Designing an antibody Fv against a BrnT family toxin

A lysine on a loop is the most distinctive residue of this site on a BrnT family toxin from the Microgenomates group. The starting antibody surrounds it with acidic side chains and backbone hydrogen bonds, while a nearby target phenylalanine offers a nonpolar surface. Every structure and binding outcome here comes from computed models of the complex, not from measurement.

Target sequence: MKFKDLAGFDWNKANKQKNLVKHKVYYKECEEVFFNKPLIFFQDEKHSLKEKRYGVFGQTNNKRLLTIIFTIRNNKVRAISARDQNKKERKQYEQN

Starting design: VH: QVQLVQSGAEVKKPGSSVKVSCKASGGSINDDFVIWVRQAPGQGLEWMGRIIPSRGVINYAQKFQGRVTITADKSTTTAYMELSSLRSEDTAVYYCARDLYDIDHDGFVDWGQGTLVTVSS VL: DIQMTQSPSTLSASVGDRVTITCRASQSVRKYVAWYQQKPGKAPKLLIYKASTLESGVPSRFSGSGSGTEFTLTISSLQPDDFATYYCQQMLSLPYTFGQGTKLEIK

Structure prediction before any mutation:
């Protein structure tokens, strides 16, 4: 999947506040990840049985390493969660 | 291939501003990064900033923050770089370049011809 | 900012020689290094990206290697057309800094 083909981001008040409160991730940081290489996309098989969910490992403008789980609706990214990468994810991200 | 054509050379006085244009033809740059790089005479390359015109995503190198403004006009497929409060050390060739918004590619694939800006009293 | 340091600053070689230019990063940039060729009065031209991937249309005598902090550009058999200045660039972290350049002179 090419991010270039997506129309942008689908934010609402609830998902902006959830990631900020729970993980200290501002929604603009989540957006930054999609514009900073390197990016590693994967499919979230745990939740893909009913609605396709995707993940990305990437970095913000200030080099904060994030994992973002998202779905695609109406050709837009809908972030489900955005959080700091754990140790295993950082290792996987660094191998690319 | 996309061709990038820049505005012509300029001679400026210290303290003034310059605005360099970069027009794309043979394709659109609106969904890719347009990059600005400068090169002082006999010196190396210096990354200044970038924009994705269609999304309004802009980043500046900290060295230029507060003096540089990068903009774009999507309808004419033209990007602009404006540098204010010019000093003699800003004398350089200013390049625009294209960095594909593609996770499988890095590096600047298309370059404008360069615009010489000379700052002298 | 990540600093990129090239060596040597100037390299003299003959047609047919194998030449190697080295680039060192001040901290790990993993594989995210690009190499450019620039001839006098011309814009730079991308040769290699992601340390070792050859850009389309670039002759196969050019190759790159390295990861982490040490990177090399190799020309396996120098041609007259290869007289130029070469730059490395890290592409991991903004701002995407360049090395200071290596001028390749033909003897």

The lysine is target K37 and the phenylalanine is target F35. Numbering runs sequentially along each chain and follows no antibody scheme. Each trial is compared with the working design, the best so far, and its replacements are kept only if it ranks better.

Problem 1. What does heavy-chain V57→I, in CDR-H2, do to predicted binding?

Solution. Predicted binding is reduced, so valine stays. Both side chains rest against target F35. Isoleucine adds a carbon without finding a new partner, which suggests that valine already fills the space available.

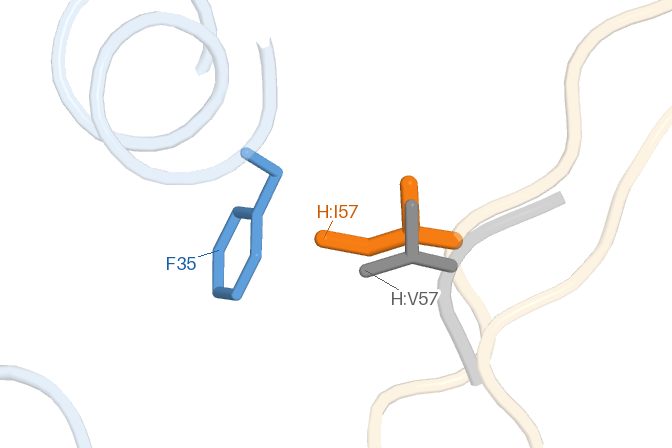
Heavy-chain V57→I beside target F35, with the old side chain gray, the new one orange and the target blue. Each close-up shows one of several predicted models, with close polar atoms joined by dashes; a bond that most other predictions lack is treated as absent in the text.

Problem 2. How does heavy-chain D106→T, in CDR-H3, rank?

Solution. It ranks better and enters the working design. Aspartate forms a salt bridge with target K37, whereas threonine only grazes it, so the contacts alone do not explain the gain. Heavy-chain D99 also pairs with this lysine, and a second carboxylate may cost more to strip of water than it repays.

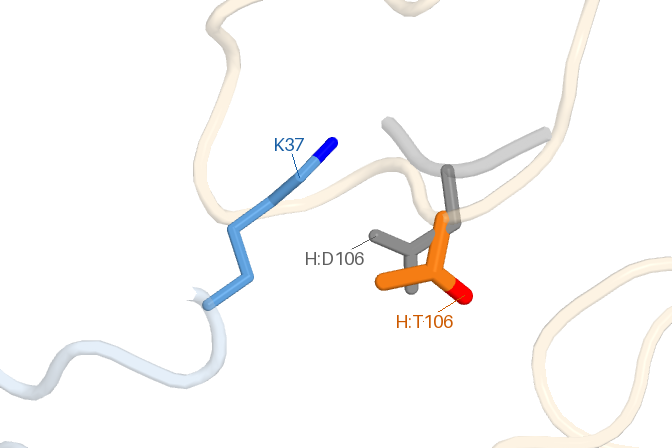
Heavy-chain D106→T with target K37.

Problem 3. Is light-chain M91→R, in CDR-L3, expected to help or hurt?

Solution. It is expected to hurt greatly and is dropped. Methionine makes marginal contact with target K37. With arginine, the complex cannot be modelled reliably, so the new contacts are unknown. Repulsion between the added positive charge and the lysine is a plausible cause.

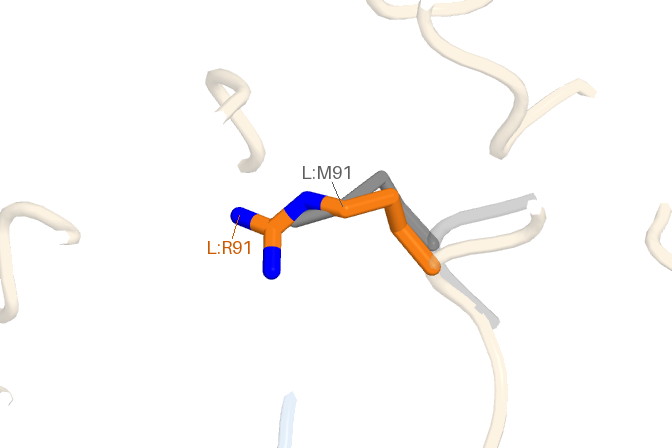
Light-chain M91→R, with no target residue near enough to be drawn.

Problem 4. Where does heavy-chain F33→G, in CDR-H1, score relative to the working design?

Solution. It scores far below, and phenylalanine is retained. The ring lies against target F35, while the glycine variant has no dependable placement on the target. Removing the side chain probably costs aromatic packing and may also loosen the loop.

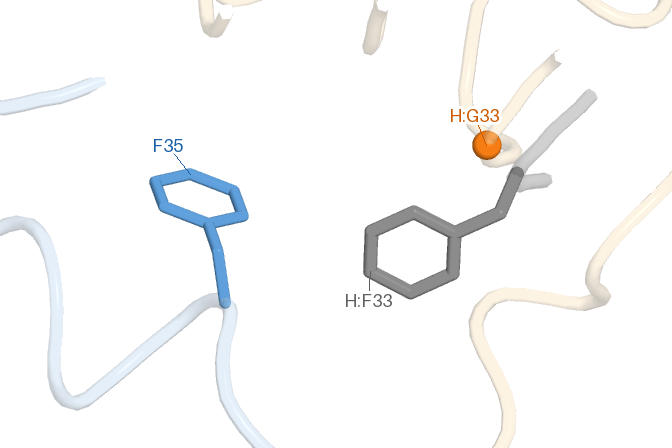
Heavy-chain F33→G next to target F35.

Problem 5. What follows from making heavy-chain D99→F and I103→M together in CDR-H3?

Solution. The pair ranks worse, and neither is kept. Position 99 trades its salt bridge with target K37 for simple packing against that residue. Position 103 shifts from target L39 and F41 to K37 and L39. Elsewhere, heavy-chain D102 gains a backbone hydrogen bond to K37, and light-chain L94 reaches target N61. The lost charge pairing may outweigh these gains, but the trial cannot separate the replacements.

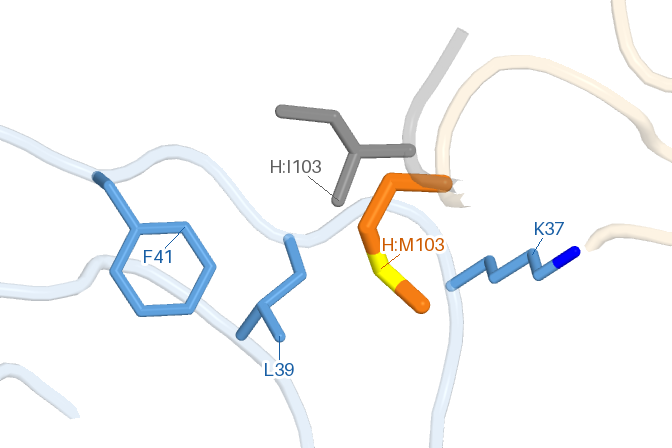
Heavy-chain I103→M among target K37, L39 and F41.

Problem 6. How is heavy-chain R50→W, in CDR-H2, expected to affect affinity?

Solution. It is expected to reduce affinity, so arginine remains. Arginine hydrogen-bonds to target N36 and the backbone of target F35, while tryptophan merely brushes F35. Heavy-chain D102 gains a backbone hydrogen bond to target K37, and heavy-chain I103 meets target F3. These apparently fail to make up for the bonds supplied by arginine's long, flexible side chain.

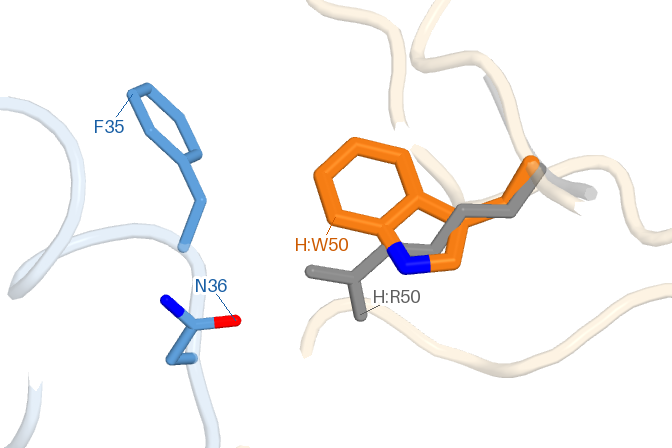
Heavy-chain R50→W near target F35 and N36.

Problem 7. What does heavy-chain I52→Y, also in CDR-H2, do to predicted binding?

Solution. Predicted binding is improved, and tyrosine joins heavy-chain T106 in the working design. Old and new residues both contact target F35, and the gain comes even though heavy-chain I103 loses touch with target F41. A broad aromatic ring likely matches the phenylalanine better than a branched aliphatic group does.

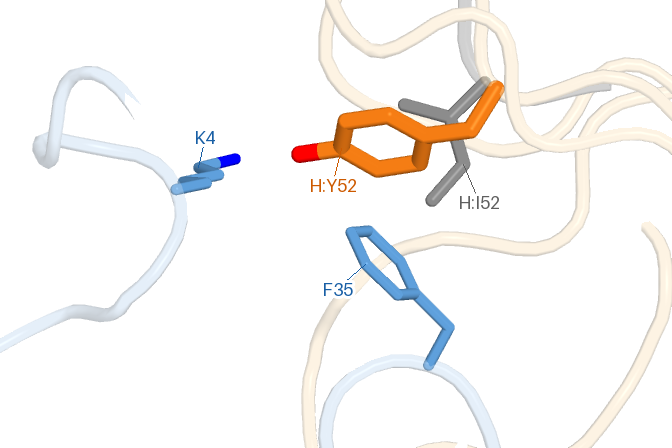
Heavy-chain I52→Y with target K4 and F35.

Problem 8. How does light-chain M91→R, in CDR-L3, rank when made in this updated working design?

Solution. It again ranks far worse and is discarded. Methionine has no consistent target contact here, but arginine brings its positive charge close to target K37, and the salt bridge from heavy-chain D99 to that lysine disappears. This supports the idea of repulsion: even a position that hardly meets the target can disturb a nearby charge pair.

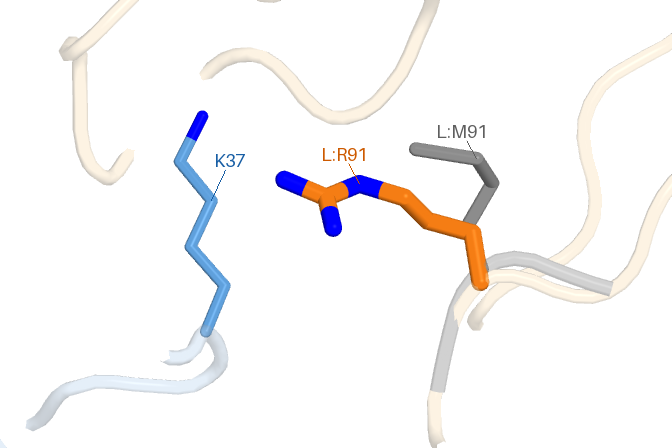
Light-chain M91→R beside target K37.

Problem 9. Are heavy-chain R55→L, in CDR-H2, and light-chain L92→Y, in CDR-L3, jointly expected to help or hurt?

Solution. They are expected to hurt badly, and both are dropped. Arginine leans on target F35, and leucine extends that contact to target L6 and G8. Tyrosine preserves position 92's packing with target P38 and backbone hydrogen bond to target Q59.

Elsewhere, light-chain S93 gains a hydrogen bond to target K63, but backbone bonds vanish between heavy-chain L100 and target K37 and between light-chain L94 and K63. Heavy-chain D31 also approaches the like-charged target D5. These indirect changes may explain the drop, though neither replacement can be blamed alone.

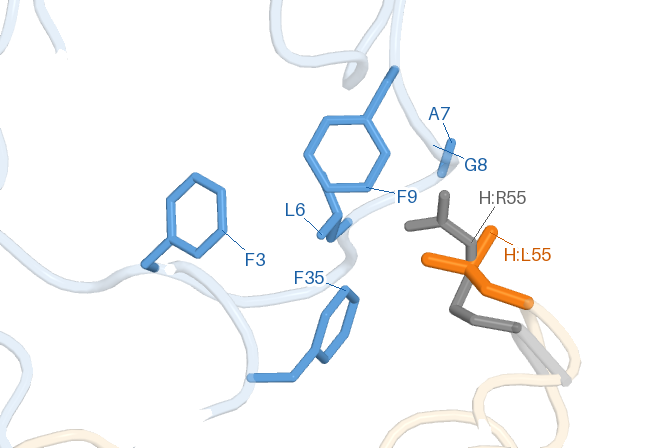
Heavy-chain R55→L with nearby target residues, including L6, G8 and F35.

Problem 10. Where does heavy-chain Y52→P, in CDR-H2, score when combined with light-chain S93→D, in CDR-L3?

Solution. The combination scores far below the working design and is set aside. Beforehand, tyrosine sits against target F35 and serine against target K63. Afterward, the model is too uncertain to read. Aspartate might seem suited to a lysine, but proline removes an aromatic ring and constrains the backbone. Their separate effects remain unknown.

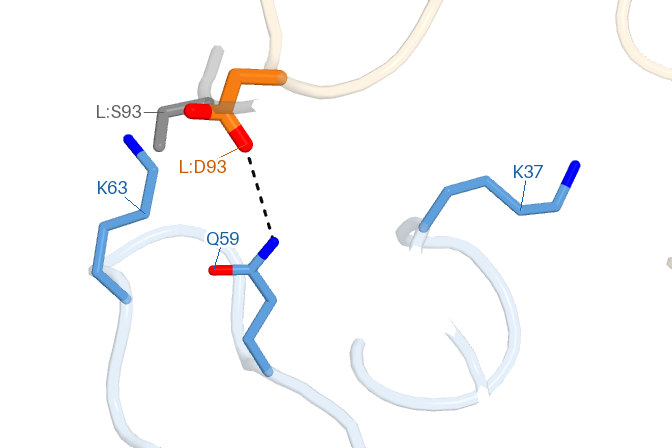
Light-chain S93→D with target K37, Q59 and K63.

Problem 11. What effect is heavy-chain V57→G, in CDR-H2, expected to have on affinity?

Solution. A large reduction is expected, so valine stays. Glycine removes the side chain that meets target F35, and no trustworthy arrangement of the complex emerges. Since the larger isoleucine also ranks worse, this position seems to need a close match in size.

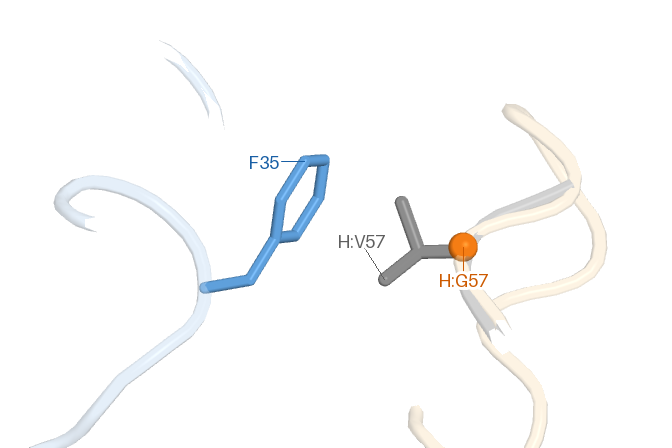
Heavy-chain V57→G next to target F35.

Problem 12. How does heavy-chain T106→V, in CDR-H3, compare with the working design?

Solution. It ranks far worse, and threonine is kept. Either residue only skims target K37, but with valine, heavy-chain L100 loses its backbone hydrogen bond to that lysine. Light-chain S93 also switches from packing against target K63 to hydrogen-bonding with it. Valine resembles threonine with a methyl in place of the hydroxyl. Taken with the aspartate result, this suggests a preference for a polar but uncharged side chain.

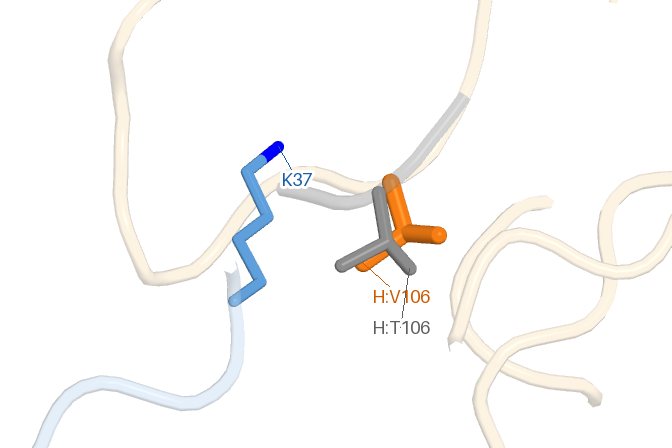
Heavy-chain T106→V near target K37.

Problem 13. What happens to predicted binding with heavy-chain L100→I, in CDR-H3?

Solution. Predicted binding is reduced, leaving leucine in place. Both residues hydrogen-bond to target K37 through their backbone, so the contacts offer no explanation. Isoleucine branches closer to the main chain and may fit this loop less comfortably.

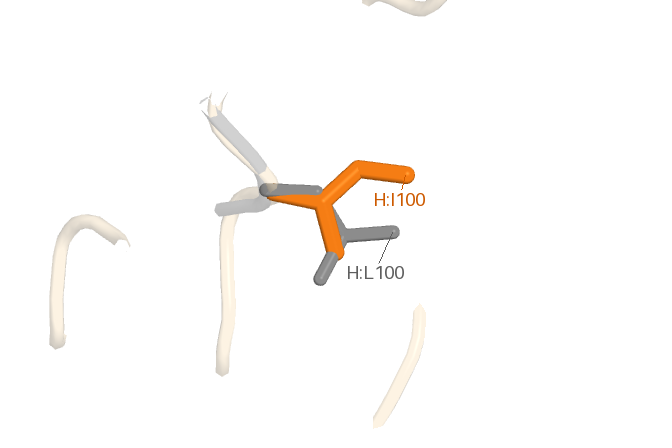
Heavy-chain L100→I, with no target residue close enough to appear.

Problem 14. How do heavy-chain D32→N, in CDR-H1, and light-chain S93→A, in CDR-L3, score together?

Solution. They score far below the working design, and neither is adopted. Aspartate, which starts out in a salt bridge with target K4, by now touches it only lightly, and asparagine has no lasting target contact. Alanine lies against target K63 as serine does, but neighbouring light-chain L94 loses its backbone hydrogen bond to K63. The missing charge, hydroxyl or backbone bond could each contribute.

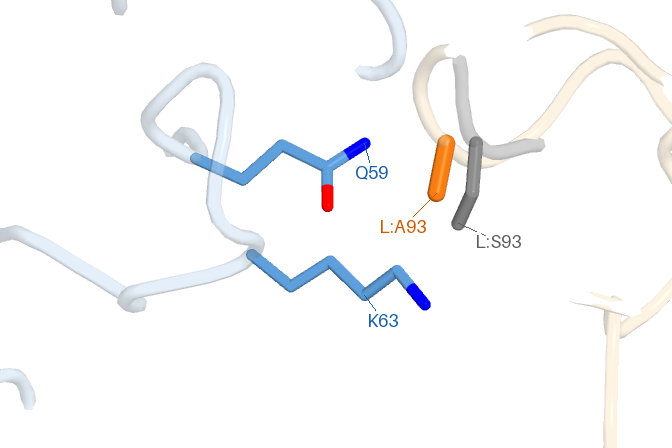
Light-chain S93→A beside target Q59 and K63.

Problem 15. What are the adjacent CDR-L3 replacements light-chain S93→H and L94→M expected to do to affinity?

Solution. They are expected to enhance affinity, and both are kept. Histidine maintains serine's contact with target K63 and adds a hydrogen bond to target Q59. Position 94 gives up its backbone bond to K63 and settles against target N61. Heavy-chain I103 also regains target F41, and light-chain R30 gains a hydrogen bond to the backbone of target N96. Longer side chains may reach this polar patch better, but the credit belongs to the pair.

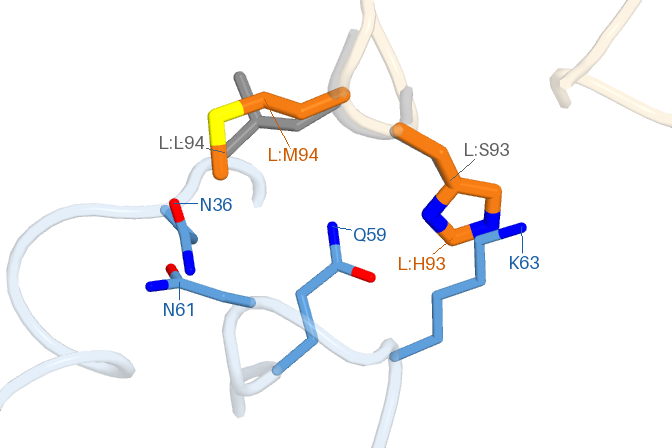
Light-chain S93→H and L94→M with target N36, Q59, N61 and K63.

The best design overall carries heavy-chain I52→Y and D106→T with light-chain S93→H and L94→M. It ranks far better than the start, and its interface is predicted with confidence.

Final design: VH: QVQLVQSGAEVKKPGSSVKVSCKASGGSINDDFVIWVRQAPGQGLEWMGRIYPSRGVINYAQKFQGRVTITADKSTTTAYMELSSLRSEDTAVYYCARDLYDIDHTGFVDWGQGTLVTVSS VL: DIQMTQSPSTLSASVGDRVTITCRASQSVRKYVAWYQQKPGKAPKLLIYKASTLESGVPSRFSGSGSGTEFTLTISSLQPDDFATYYCQQMLHMPYTFGQGTKLEIK

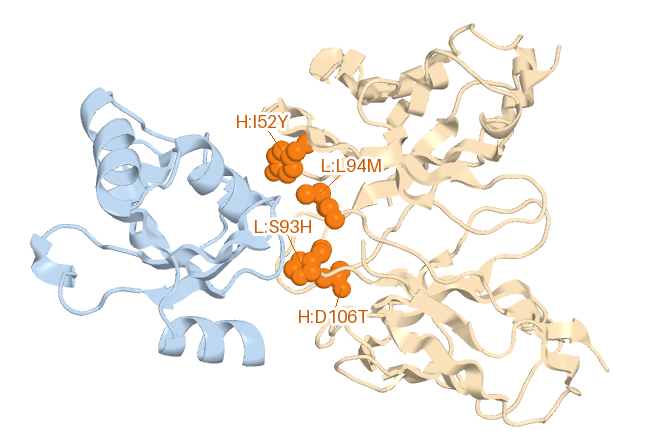
The whole final complex, with the target pale blue, the binder pale orange and side chains that differ from the start as orange spheres.

Around target F35, the predictions favor a closely fitted enclosure: aromatic rings at heavy-chain 33 and 52, valine at 57, and arginine at 50 to hydrogen-bond with the target backbone and N36. Heavy-chain R55 and Y101 complete the enclosure, and heavy-chain I103 covers target L39 and F41, though none of these is tested alone.

At target K37, they favor an acidic partner at heavy-chain 99, backbone hydrogen bonds from heavy-chain L100 and H105, and neutral, polar threonine at heavy-chain 106. Light-chain H93 and M94 together suit target Q59, N61 and K63, while light-chain R30, Y32 and L92 between them engage target P38 and the target's C-terminal end.

The predictions argue against positive charge near target K37, glycine in place of side chains that meet target F35, and the assumption that a similar shape makes a replacement harmless.